A tryptophan on a loop between helices is the most distinctive residue of this site on the DUF930 domain-containing protein from Xenorhabdus. Around it lie charged helices, short strands and a loop rich in glycine and proline. The binder is an 85-residue helical miniprotein. All structures and effects here come from computer prediction, not measurement.

Target sequence: MCYAKYLTCLGISCLVFSSAIQAEPPTFQLSQNQQKYLQQQIDKQVIDKSALKDINKWSDAKKIAEFICRPFALPIIQQHHKDADKVFLGDVSPDSIKLMSSSELVGAGMYRTDNGWKNIQFSCKLDATGKPQSFNYEDAKVPKLPMGPGPVVPPDKEK

Starting binder: DALEEIRESLERMLRSFEKGQDEDITVRVFREKLFRLSQKDLGDEEAEEALRRFMRALRHYRNKPKEDAKEKAIKAARELLEILQ

The two are predicted to dock like this:
Amino acid sequence: MCYAKYLTCLGISCLVFSSAIQAEPPTFQLSQNQQKYLQQQIDKQVIDKSALKDINKWSDAKKIAEFICRPFALPIIQQHHKDADKVFLGDVSPDSIKLMSSSELVGAGMYRTDNGWKNIQFSCKLDATGKPQSFNYEDAKVPKLPMGPGPVVPPDKEK
Amino acid sequence: DALEEIRESLERMLRSFEKGQDEDITVRVFREKLFRLSQKDLGDEEAEEALRRFMRALRHYRNKPKEDAKEKAIKAARELLEILQ
């Protein structure tokens, strides 16, 4: 009588332990040096400090895209498109950019030339201190929503 | 209140425009909030129409960053603020 109920309790405990370990996704914690560099870039680039209350709510991926990868990307794109004058990484969707690790940001973006906006897919790699190491991109076919900084559809195409 | 968030953010954006800081992060922060809030029923058809006019003027200025387009975007923003008073 006593032994059957006792054995059932042991089985449940093992399953619960295994499930708890697998339920937590890996989190990319920026190192202290990476967070410090990111904060320095935010402070340098944000002139209107009233914007900080909104920026502070952003994910690390969005902050890195805006303040580290974006300014690094422009001169690289200009090597192939000398008339490029603006770069934007990500859009209003949180899925438009993603940290694959503490050292790699990927996502959708766009750049502007005299011929208008061009959509891209990009990869931005960072060193251990959070500084940008490389930016690679390729043209993308799917336009993004104009919630980002650039227009998606020119007025004459909205007809 | 969505209308109050629009009003506050628009005032911040206008200050940045008047300081010549119109291309940067303040405008992007504001555009993100605007598009998110514009998906909601604002309950004021005049405000919704004025918001659409402003967003179009801002998009045009960013596509063609000329001084006259900037002035038109500022004017549209101020018209929207008047409605939101």

## Mutant 1: E8R

The predicted effect of E8R on binding is neutral. Neither glutamate nor arginine at this position in the binder's first helix keeps a steady contact with the target, which probably explains why reversing the charge matters so little. The starting design remains the running best.

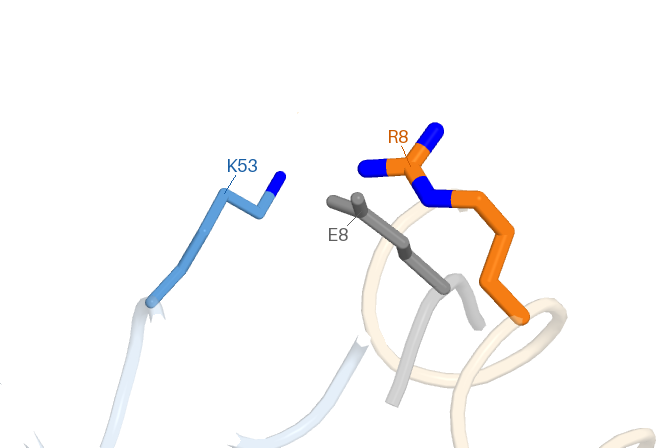
E8R beside the target's Lys53, with the old side chain gray, the new one orange and target residues blue. Dashes in these pictures mark polar contacts in a single prediction; a bond that most other predictions lack is treated as absent in the text.

## Mutant 2: R15Y+E32M

With R15Y+E32M in place, the target is predicted to be engaged about as well as by the running best. Binder position 15 makes no lasting contact either way. In the second helix, Met32 gives up glutamate's salt bridge to the target's Lys62 but still packs against its Val92, in a shifted pose. Neither change is kept.

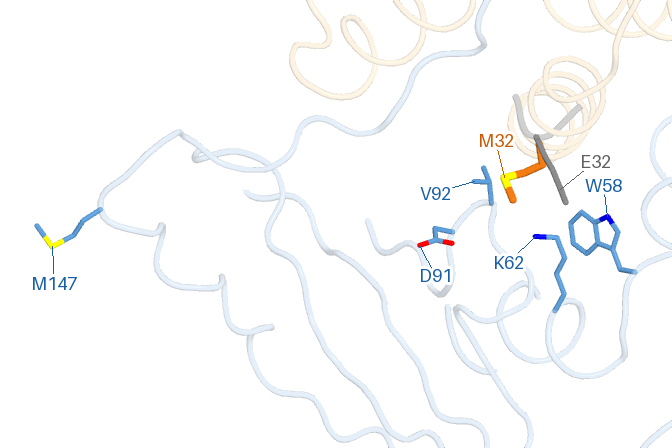
E32M with the target's Trp58, Lys62, Asp91 and Val92.

## Mutant 3: R28L

R28L is predicted to make a poorer binder than the running best, and is dropped. Arg28, in the binder's second helix, pairs with the target's Glu66 and lies against its Phe88, though close to its like-charged Arg70. The leucine mutant cannot be placed with confidence, so its contacts are unknown. Losing the positive charge beside Glu66 is a plausible cause.

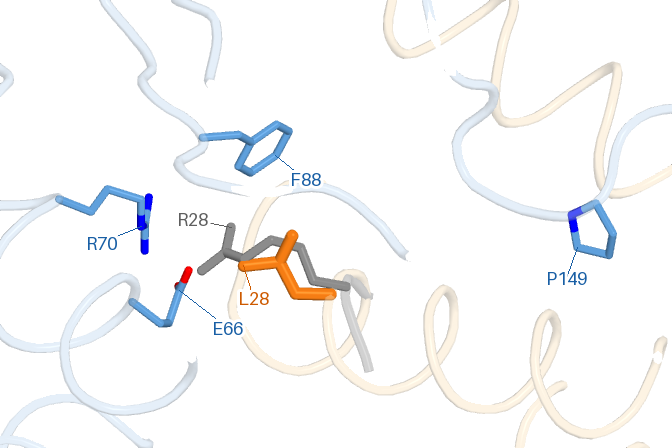
R28L with the target's Glu66, Arg70, Phe88 and Pro149.

## Mutant 4: N63D

With N63D, the binder is expected to bind just about as tightly. Asn63, in its third helix, only grazes the target's Arg112 and Trp117. Aspartate gains a backbone hydrogen bond to Arg112, apparently too little to matter, and is not kept.

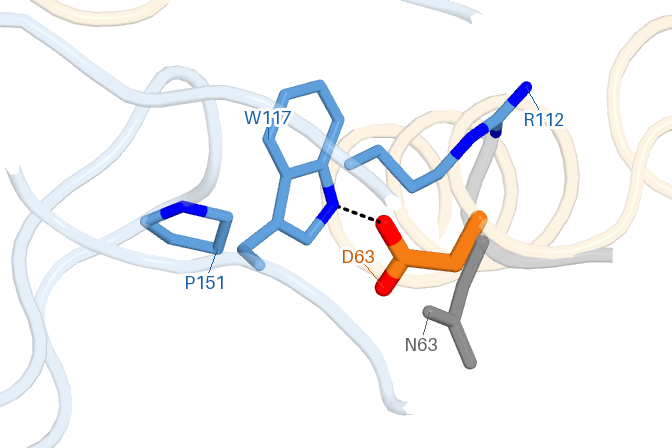
N63D with the target's Arg112, Trp117 and Pro151.

## Mutant 5: F35M

F35M has a neutral effect on predicted binding and is set aside. The pose shifts, and this second-helix position moves from the target's Pro146 to its Val153. One nonpolar contact replaces another, suggesting that an aromatic ring is not essential.

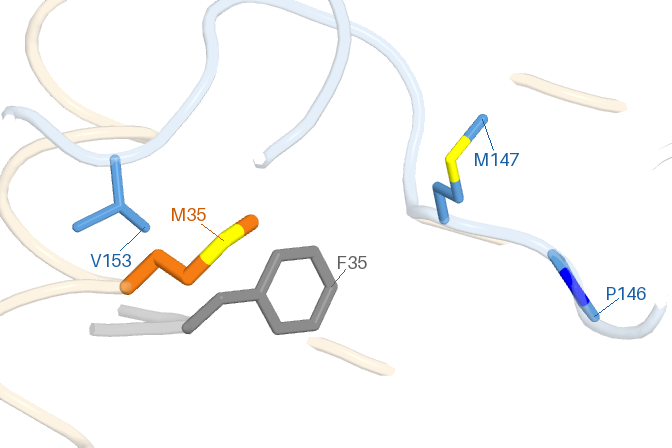
F35M with the target's Pro146, Met147 and Val153.

## Mutant 6: I25V

With I25V in place, the target is engaged better in the prediction, and this becomes the running best. Near the start of the binder's second helix, valine keeps isoleucine's packing against the target's Glu66 and Phe67 and adds Val46. As the pose shifts, the binder's Asp24, Thr26 and Arg31 reach the target's Ile47, Ala51 and Val152, respectively. The smaller side chain may let the helix settle more snugly.

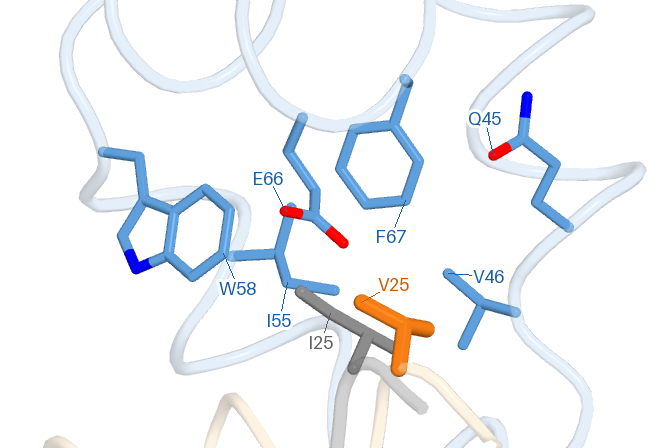
I25V with the target's Val46, Ile55, Trp58, Glu66 and Phe67.

## Mutant 7: E32F

E32F likely gives a poorer binder than the running best, according to the prediction, and is dropped. Phenylalanine packs against the target's Lys62 and Val92 but cannot form the salt bridge, and the binder's Arg31 leaves the target's Val152. Methionine was tolerated in mutant 2 without that bridge, so the rigid, bulky ring may matter more than the missing charge.

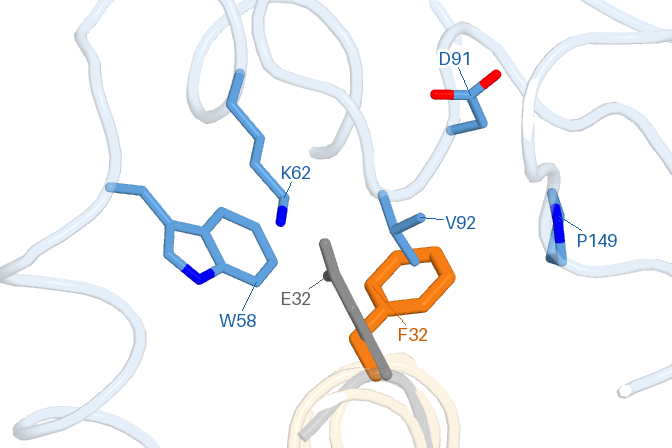
E32F with the target's Trp58, Lys62, Asp91 and Val92.

## Mutant 8: F30W+R56E

With F30W+R56E, the modelled binder appears to hold the target just as tightly. In the second helix, Trp30 extends phenylalanine's contact with the target's Ala51 to Ser50. In the third, Glu56 loses arginine's faint contact with the target's Glu158. Both positions seem peripheral, though opposing effects could cancel. Neither change is kept.

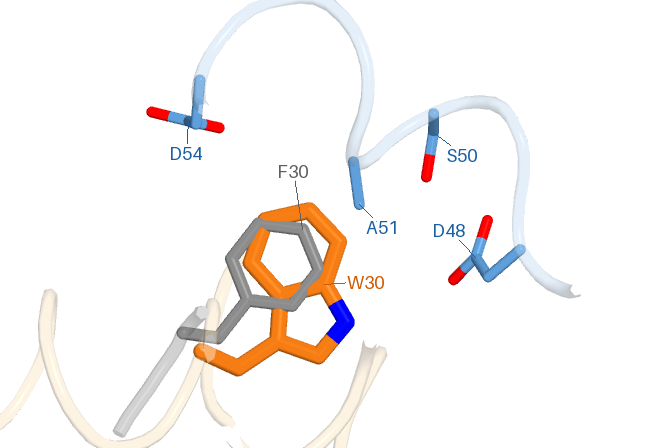
F30W with the target's Asp48, Ser50, Ala51 and Asp54.

## Mutant 9: D24S

The predicted effect of D24S on binding is strongly detrimental, and it is discarded. Asp24, early in the binder's second helix, rests against the target's Ile47, while the serine mutant has no reliable pose. That modest contact does not explain so large a loss. Aspartate's charge or shape may matter.

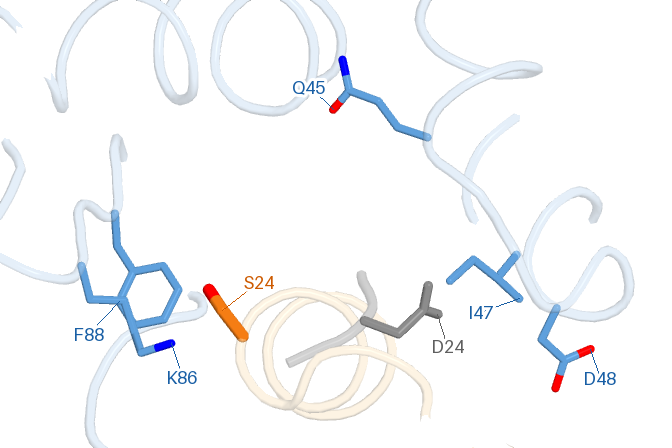
D24S laid onto the running best's pose, with the target's Ile47, Asp48, Lys86 and Phe88.

## Mutant 10: F30V+R31N

With F30V+R31N in place, predicted engagement matches the running best. Val30 loses phenylalanine's contact with the target's Ala51, and Asn31 lies against the target's Pro151 where arginine met Val152. The binder's first helix gains polar contacts with the target's Ser50, Lys53 and Asp54, perhaps offsetting the lost packing. The pair is not kept.

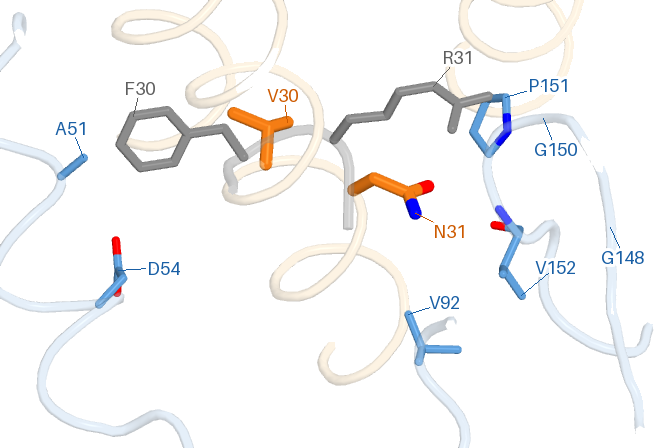
F30V+R31N with the target's Ala51, Asp54, Pro151 and Val152.

## Mutant 11: D24V

D24V is predicted to make a far poorer binder than the running best, and is discarded. Again the pose is too uncertain to read. A nonpolar side chain might seem suited to the target's Ile47, yet valine does not stand in for aspartate any more than serine does.

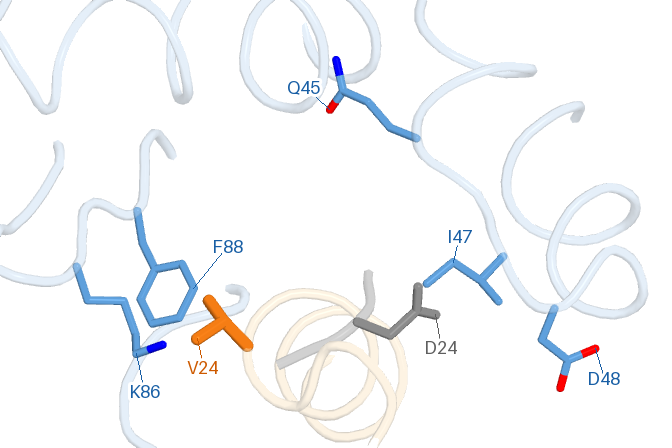
D24V laid onto the running best's pose, with the target's Ile47, Asp48, Lys86 and Phe88.

## Mutant 12: R62Q

With R62Q, the binder is expected to bind more tightly, and this becomes the running best. Arg62, in its third helix, packs against the target's Phe88, makes a backbone hydrogen bond to Arg112 and bonds to the backbone of Pro149. Glutamine simply packs against Pro149. Elsewhere, the binder's Ser16 gains a hydrogen bond to the target's Asp48, and its Glu23 moves from the target's Lys86 to Ile47. A shorter, neutral side chain may sit more easily near the positive Arg112.

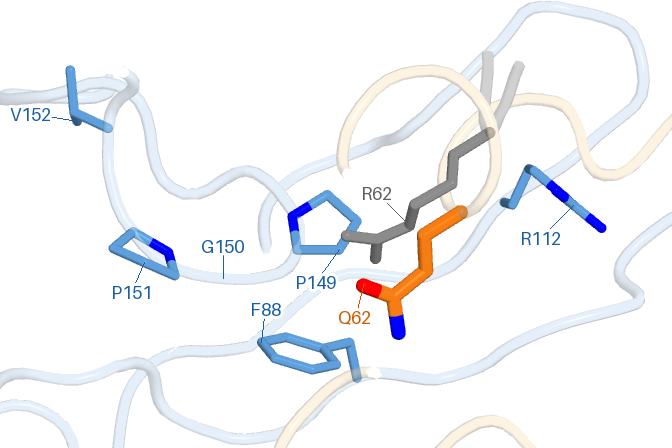
R62Q with the target's Phe88, Arg112, Pro149 and Pro151.

## Mutant 13: R31I

The effect of R31I on predicted binding is detrimental, and it is dropped. Arg31, in the binder's second helix, now hydrogen-bonds to the backbone of the target's Pro149. Isoleucine cannot, and makes no stable contact. Since asparagine was tolerated in mutant 10, the loop's exposed backbone may prefer a polar neighbor.

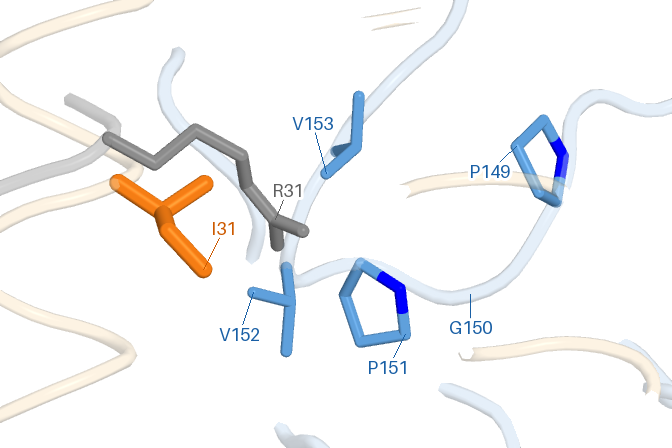
R31I with the target's loop from Pro149 to Val153.

## Mutant 14: S16L

With S16L in place, the target is predicted to be engaged better, making this the running best. In the binder's first helix, leucine gives up serine's hydrogen bond to the target's Asp48 and only brushes that residue, so local contacts do not explain the gain. Leucine's preference for helices may help, as may a new salt bridge from the binder's Glu23 to the target's Arg112.

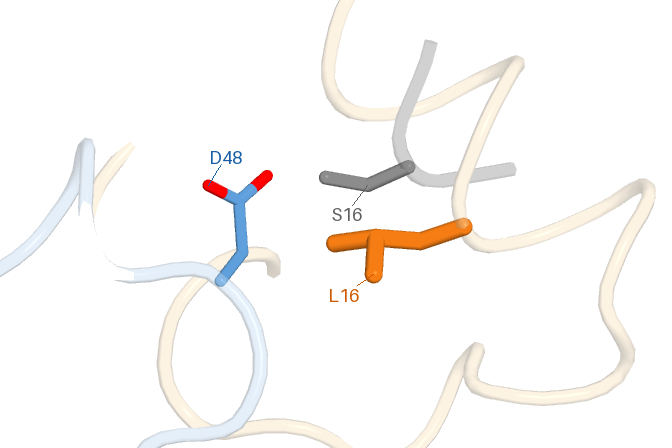
S16L with the target's Asp48.

## Mutant 15: R28K+K33L

R28K+K33L is predicted to give a far better binder and becomes the running best. Lys28 keeps arginine's salt bridge to the target's Glu66 and hydrogen bond to the Leu89 backbone, while adding packing against Trp58, Lys62, Glu66 and Phe88. Leu33, further along the second helix, loses lysine's salt bridge to the target's Asp54 and has no steady partner. The pose shifts, and the binder's Ser9 now hydrogen-bonds to Asp54. The slimmer lysine may fit better among the aromatic rings, but neither change is tested alone, so the credit belongs to the pair.

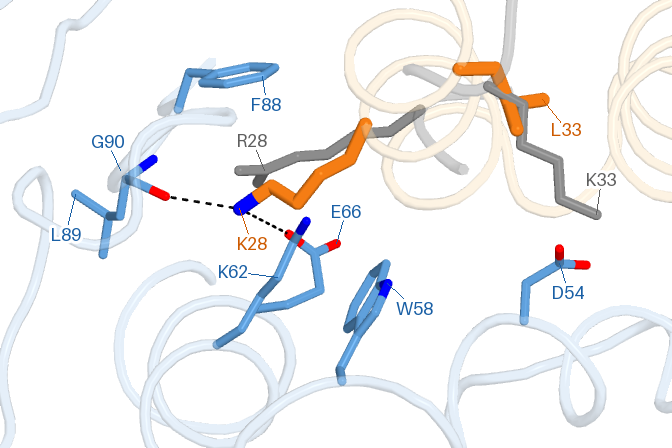
R28K+K33L with the target's Asp54, Trp58, Lys62, Glu66, Phe88 and Leu89.

## Mutant 16: D24E

With D24E, the modelled binder appears to bind far less tightly, and the change is discarded. In the current pose, the binder's Asp24 forms salt bridges with the target's Arg70 and Lys86, despite the nearby negative Glu66. Glutamate touches both but pairs only with Lys86, and the binder's Asp22 loses its hold on the target's Val46 and Ile47. Together with the serine and valine results, this suggests that both charge and short reach matter.

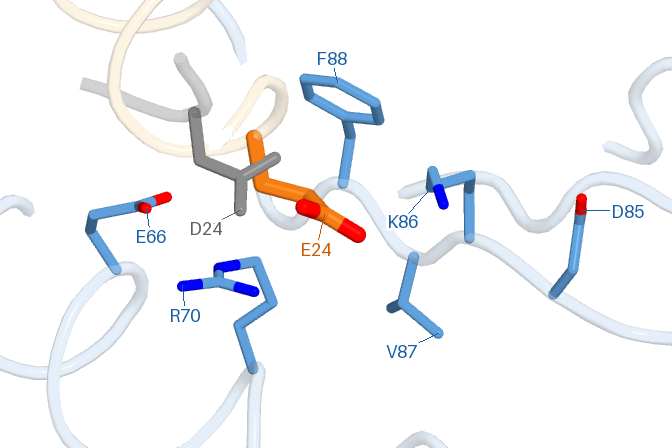
D24E with the target's Glu66, Arg70, Lys86 and Phe88.

## What the target favors

The best design is mutant 15, carrying S16L+I25V+R28K+K33L+R62Q. It is predicted to bind far better than the start, with a confidently modelled interface.

Final binder: DALEEIRESLERMLRLFEKGQDEDVTVKVFRELLFRLSQKDLGDEEAEEALRRFMRALRHYQNKPKEDAKEKAIKAARELLEILQ

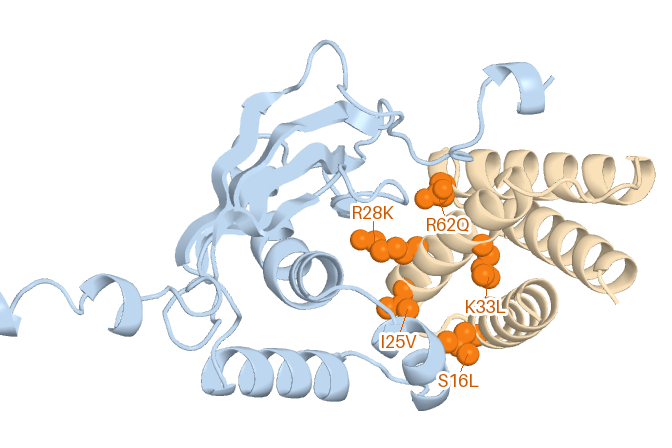
The final complex, with the target pale blue, the binder pale orange and the changed side chains as orange spheres.

The predictions favor an interface centered on the binder's second helix. Position 24 wants aspartate, facing the target's Arg70 and Lys86. Position 25 suits a small nonpolar valine against the target's Ile55, Trp58 and Phe67. Position 28 wants a positive side chain that reaches the target's Glu66 between Trp58 and Phe88, with lysine doing best when accompanied by Leu33 in the binder.

Around this core, the predictions favor a polar residue at binder position 31 and glutamine at 62 beside the target's glycine- and proline-rich loop, with leucine at 16 against its Asp48 and Ala51. Binder positions 8, 15, 30, 35, 56 and 63 appear tolerant of the changes tried. The predictions argue against serine, valine or even glutamate at 24, leucine at 28, isoleucine at 31, and phenylalanine at 32, where glutamate pairs with the target's Lys62.